Engineer: The target is prefoldin subunit 4 from Saccharomycetales: MLPADHKPNPEIEVLWEDQERINTFSKLNSRIRVLKDRLKTHEQEKEYLSDVEMELELLDEDDQVQYKIGEAFIYLSQEEALERLQRDTENVDKQIQEEEQQIGETAQQMTALKGLLYGKFGNAINLEA

The starting minibinder is: SGVMSEGSSELAALEKKIDELTPIFNKEFKEMMENPPAGMSEAEKQQELIKMYQEENETIAAL

Computed backbone of the complex, before any changes:
């Protein structure tokens, strides 16, 4: 589907409206890439927090829990781990929700722009980079 | 010189760079549209403008 070779099409007239659409598309394409990277990071954090929740259910009251803070692991009491878990889970869930919403809105705008640009330029352009 | 205190500041710094580049791309497109090199056919002009679109998209994607 992507263009294989560049071929001139003398019937296409490039207009200022097309330049504005390319400017917007390029910006949205970079935005959605950053948002998807952030979402992936937060989804991994959520998976980790779920693992800690399962570990807490298996431990005795006096056991310590290995808990990740930043890139480091420290040992906490069950009570302190539970408090951090509750706070961190709420925070990461909020971040995931916000990123999913922003990704959806950005993707919708990009789909509309792709339709217009591919409709006009066909295989002369490649917007999948 | 972006601020690294929050993840949203990284996105804002990226978009600021893009906003600073956009007038440069617009100027290049305007110059090709209004003052193409002498001897360039209309078909060659349109092909070059399309190539400039592709180059802009690739440049922005590489930020």

Analyst: All structures and binding effects here are computed, and only experiments could confirm them.

Engineer: The first variant is E15L/L63M. Binder E15 lies against target K27 and forms a salt bridge with R31, while binder L63 grazes R33. How does it fare?

Analyst: It ranks lower than the start, which remains the baseline. L15 still meets K27 but cannot pair with R31, and M63 stays marginal. The lost charge pair is the likelier cause, though the mutations come together.

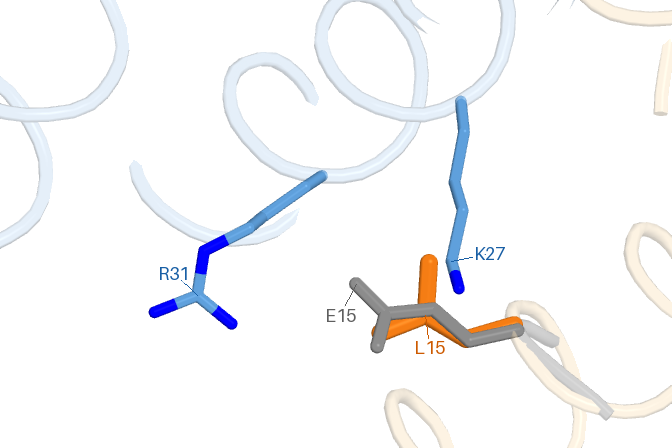
E15L beside target K27 and R31, with the old side chain gray, the new one orange and target residues blue. Dashes in these pictures mark polar contacts in a single prediction; the text counts only contacts that most of the models share.

Engineer: What about E15F alone, replacing that same salt-bridging glutamate?

Analyst: Predicted affinity decreases sharply. The ring touches both K27 and R31 on the target, but the salt bridge is gone. Nonpolar contact appears to be a poor substitute for a negative charge beside these basic residues.

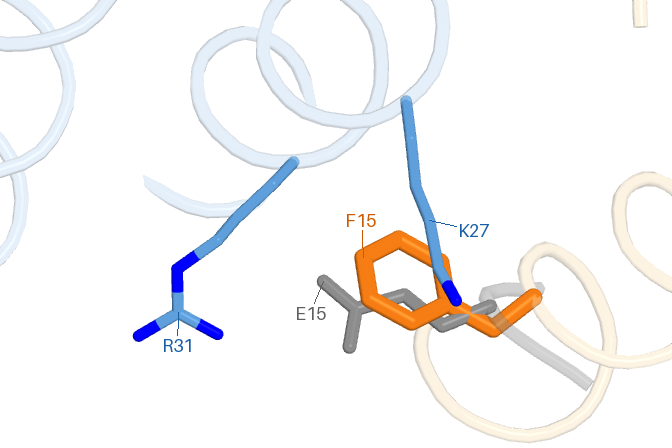
E15F with target K27 and R31.

Engineer: In L14V/I60M, binder L14 rests on target S30, and binder I60 touches S26 and hydrogen-bonds to S30 through its backbone. What happens?

Analyst: The variant ranks far lower. V14 meets target V34 instead of S30, while M60 keeps the old contacts. Farther away, binder Q46 loses target E13 and V14 and bonds to the I12 backbone. The fit may be shifting, but neither mutation can be singled out.

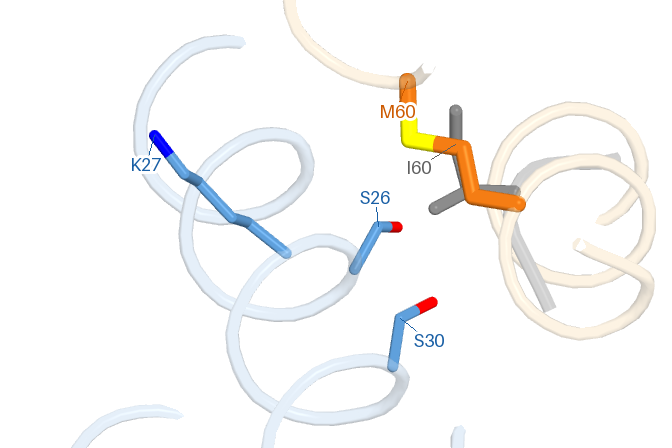
I60M with target S26, K27 and S30.

Engineer: Binder K30 has no lasting contact with the target. What does K30M do?

Analyst: Predicted affinity is essentially unchanged, so it is not kept. Methionine reaches target W16, a reasonable nonpolar partner, but that extra contact seems to add little.

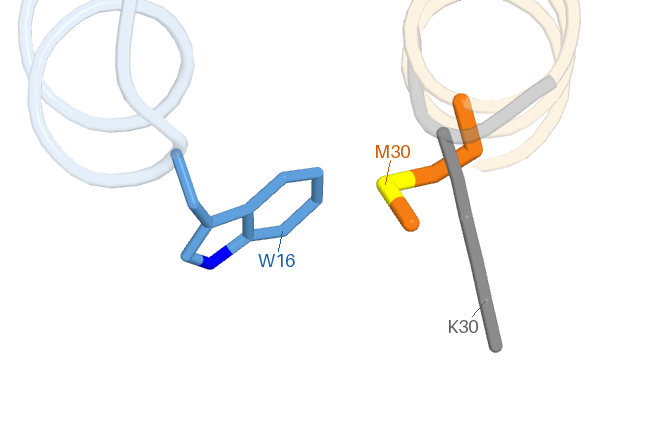
K30M with target W16.

Engineer: Next is A43E/N57F. Binder A43 brushes target P10, and binder N57 touches F25 and hydrogen-bonds to S26.

Analyst: This ranks higher and becomes the baseline. E43 still only brushes P10. F57 gives up the hydrogen bond but fits against target F25, S26, N29, L127 and A129, spanning a helix and the C-terminal loop. Burying a ring among these partly nonpolar residues plausibly explains the gain, although the pair does not isolate it.

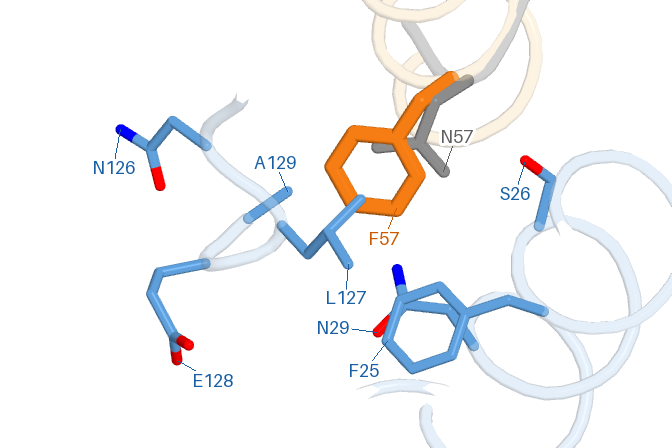
N57F with target F25, S26, N29, L127 and A129.

Engineer: On that baseline, binder Q47 leans on target P8. How does Q47S compare?

Analyst: It ranks about level and is set aside. The shorter serine has no stable partner, suggesting that the proline contact is dispensable.

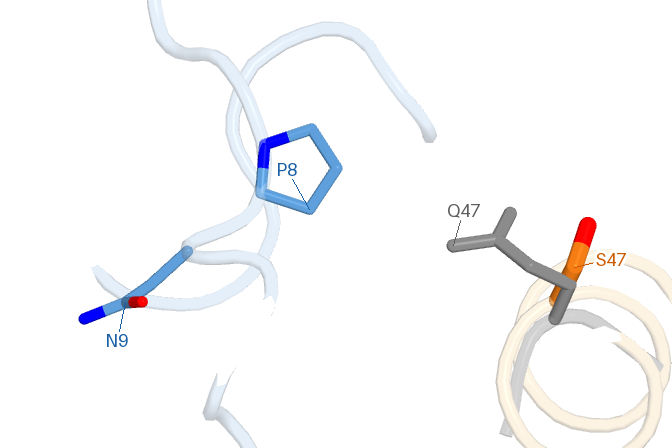
Q47S with target P8 and N9.

Engineer: And M4S, in the binder's N-terminal loop, where methionine skims target Q95?

Analyst: The mutation is computed to be neutral. Serine makes no persistent contact, and there was probably little to lose.

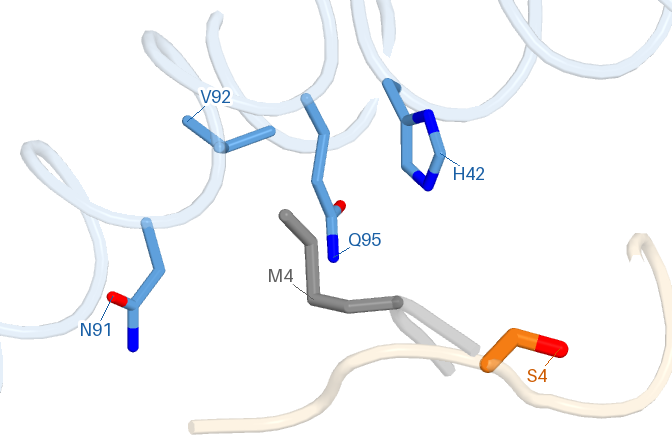
M4S with target H42, N91, V92 and Q95.

Engineer: Binder Q46 touches target E13 and V14 and hydrogen-bonds to the V14 backbone. What comes of Q46F?

Analyst: Predicted affinity holds about steady, and Q46 stays. The ring contacts target P8, I12, V14 and F121 but cannot make the hydrogen bond, and binder Y53 loses its bond to the target's L15 backbone. Added nonpolar contact may just offset those losses.

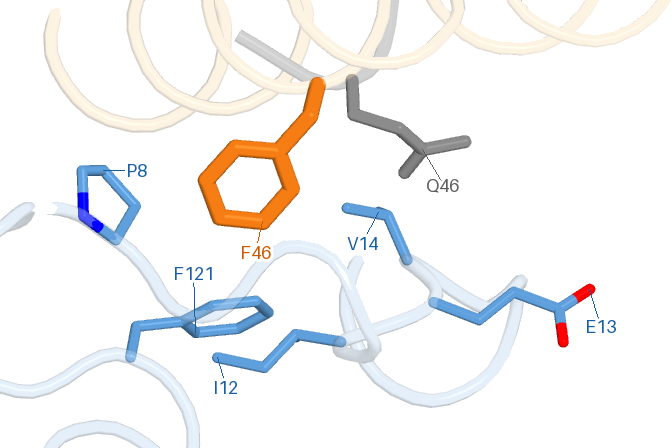
Q46F with target P8, I12, E13, V14 and F121.

Engineer: E15R/E56K reverses two charges. Binder E15 pairs with target R31, while binder E56 hydrogen-bonds to Q19 and touches I22.

Analyst: That is computed to be strongly unfavorable. R15 has no stable contact, plausibly because target K27 and R31 repel it. K56 bonds to target N23 instead, and binder N26 and F29 both lose W16. Either reversal could contribute.

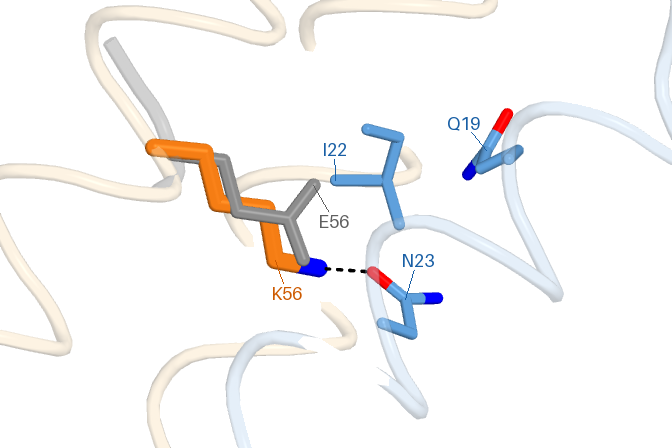
E56K with target Q19, I22 and N23.

Engineer: How about E15D/Q47E, changing the binder residues that meet target K27 and R31, and P8, respectively?

Analyst: The ranking hardly moves, so neither is adopted. D15 retains both the K27 contact and the R31 salt bridge, while E47 leaves P8. At position 15, charge seems to matter more than exact length.

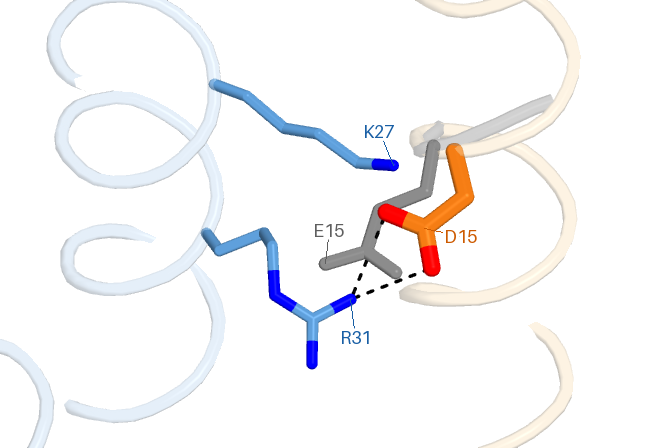
E15D with target K27 and R31.

Engineer: What does M4I make of the binder's faint contact with target Q95?

Analyst: Predicted affinity stays much the same. Like serine, isoleucine finds no regular partner, so this position probably lies outside the working interface.

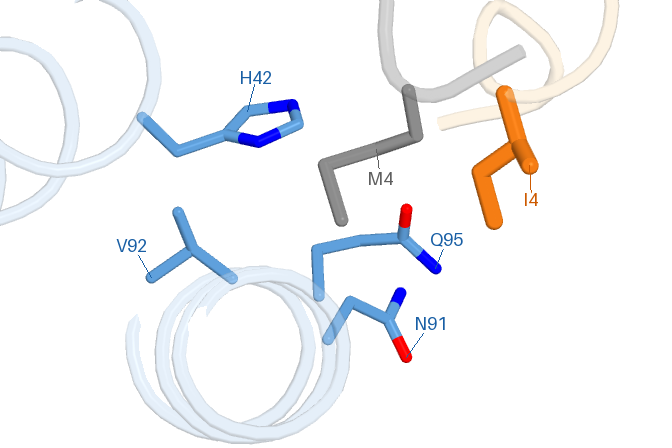
M4I with target H42, N91, V92 and Q95.

Engineer: Nearby, binder E6 only just reaches target R38. What about E6R?

Analyst: It ranks alongside the baseline. R6 makes no lasting contact. Reversing a charge apparently costs little where the original acid has no firm pairing.

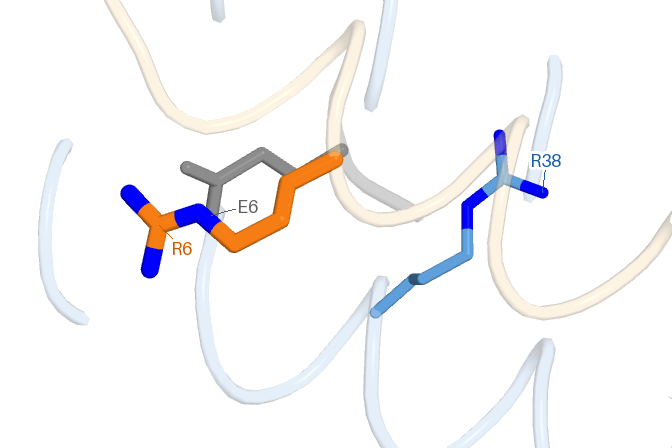
E6R with target R38.

Engineer: Then E43V, where the binder's glutamate brushes target P10?

Analyst: It is computed to be neutral, and E43 remains. Valine does not engage the target. Since the glutamate is replaceable, F57 looks more like the source of the earlier gain.

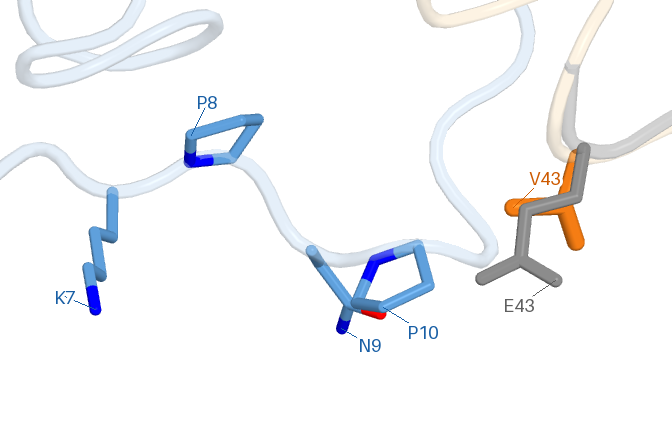
E43V with target K7, P8, N9 and P10.

Engineer: In F29H/I50V, binder F29 touches target V14, W16 and Q19, and binder I50 touches V14, F121 and A124. What is the result?

Analyst: Predicted affinity shows no real change. H29 keeps only Q19, now with a hydrogen bond, and V50 keeps F121 and A124. The new bond may compensate for the lost packing, or those contacts may simply be modest.

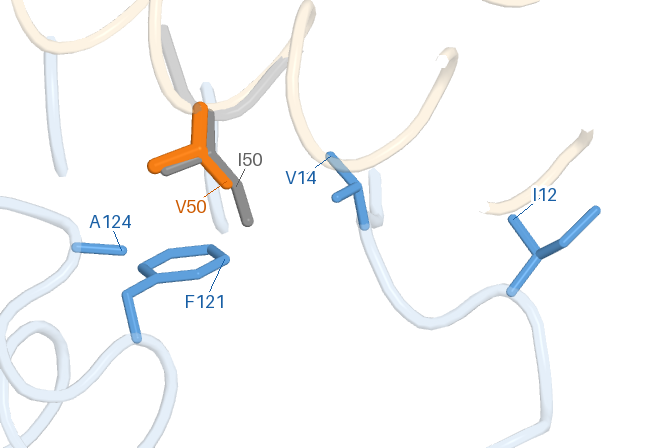
I50V with target I12, V14, F121 and A124.

Engineer: Consider E43G/Y53W. Binder E43 grazes target P10. Binder Y53 sits among V14, D18, Q19, I22 and F121 and hydrogen-bonds to the backbone of L15 and Q19.

Analyst: The pair ranks about even and is not kept. G43 has no stable contact. W53 adds target I125 and bonds to Q19 but not L15, while binder I50 loses V14 and binder E56 loses I22. The larger ring may gain contact at its neighbors' expense.

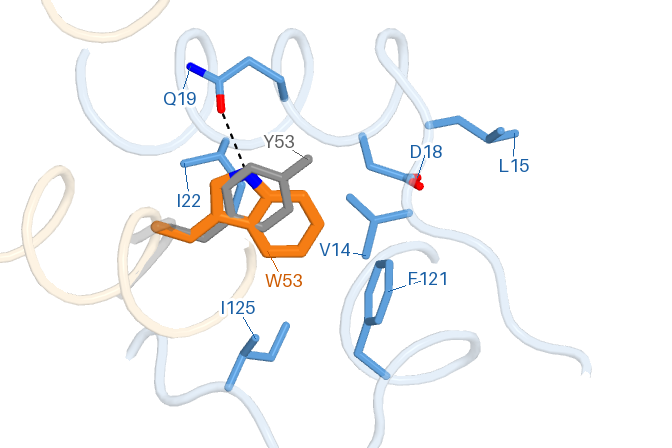
Y53W with target V14, L15, D18, Q19, I22, F121 and I125.

Engineer: What does E15W do in place of the binder's salt bridge to target R31?

Analyst: Predicted affinity decreases. Tryptophan lies against target K27 and R31 and hydrogen-bonds to S30, while binder I60 loses its own bond to S30. Again, a neutral side chain seems unable to replace the acid.

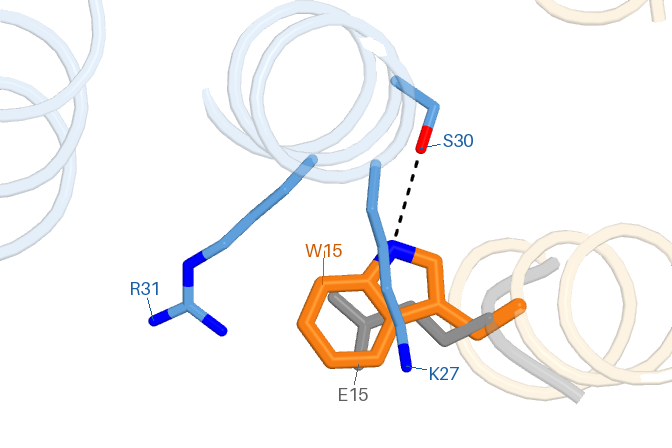
E15W with target K27, S30 and R31.

Engineer: In I18F/F25L, binder I18 rests against target K27, and binder F25 skims Q19. How do they do?

Analyst: Together they are computed to be unfavorable. F18 spreads over target N23, S26 and K27, while L25 remains peripheral. Binder E15 switches its salt bridge from R31 to K27, and binder D19 loses its bridge to K27. The ring may disturb this charge network, though F25L could also contribute.

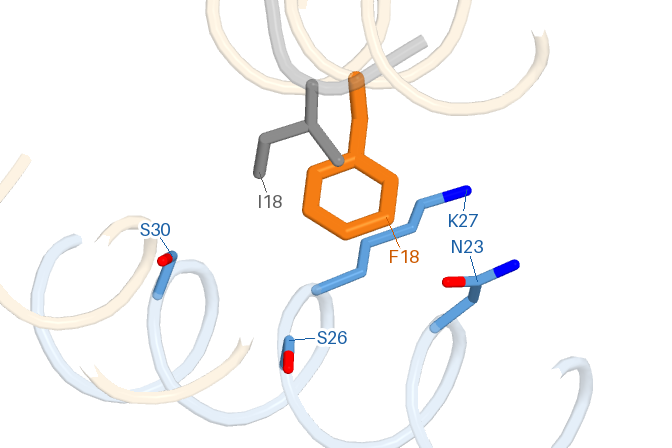
I18F with target N23, S26, K27 and S30.

Engineer: What about Y53L? That replaces the binder tyrosine lying between target V14, D18, Q19, I22 and F121, with its bonds to the target backbone.

Analyst: Predicted affinity increases, making this the new baseline. Leucine keeps D18, Q19, I22 and F121 but gives up V14 and both hydrogen bonds, and binder M33 now reaches target L15. A compact aliphatic group may settle against I22 and F121 more comfortably than tyrosine or tryptophan, though the contacts alone do not explain the gain.

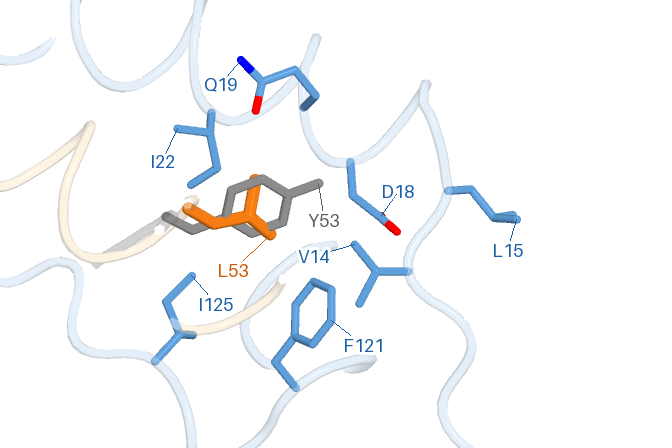
Y53L with target V14, L15, D18, Q19, I22, F121 and I125.

Engineer: Binder F57 contacts target F25, S26, N29, L127 and A129. What does F57Y change?

Analyst: It ranks about the same, so F57 stays. Tyrosine preserves those contacts and adds hydrogen bonds to the backbone of L127 and A129. They may only repay the cost of taking the hydroxyl out of water.

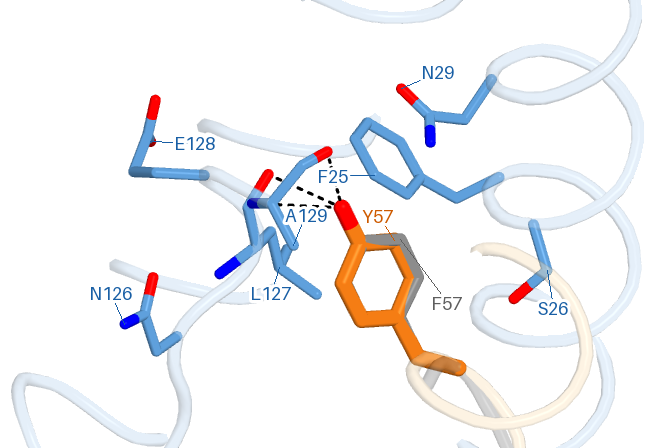
F57Y with target F25, S26, N29, L127 and A129.

Engineer: Which design is best overall?

Analyst: The one carrying A43E/Y53L/N57F, which ranks far higher than the start and has a confidently predicted interface: SGVMSEGSSELAALEKKIDELTPIFNKEFKEMMENPPAGMSEEEKQQELIKMLQEEFETIAAL

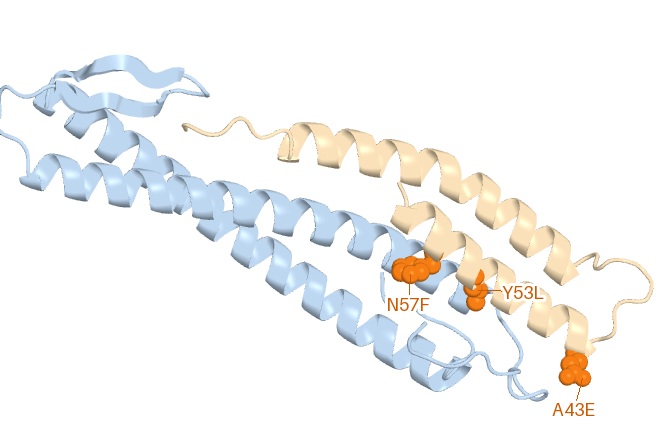
The final complex, with the target pale blue, the binder pale orange and side chains that differ from the start as orange spheres.

Engineer: So what does this target want from a binder?

Analyst: On the binder's first helix, the predictions favor an acid at 15 to pair with target R31, whether glutamate or, apparently, aspartate. I18 and D19 beside target K27 look worth preserving. On the second helix, they favor leucine at 53 against target I22 and F121, and phenylalanine or tyrosine at 57 between target F25 and L127.

They disfavor nonpolar residues at binder position 15. The paired mutations also advise caution with a positive charge at 15 or 56, a bulky ring at 18, and changes to L14 or I60, although the individual effects are unresolved. Binder positions 4, 6, 43 and 47 appear tolerant, and extra contacts at 30 or 46 bring no predicted benefit.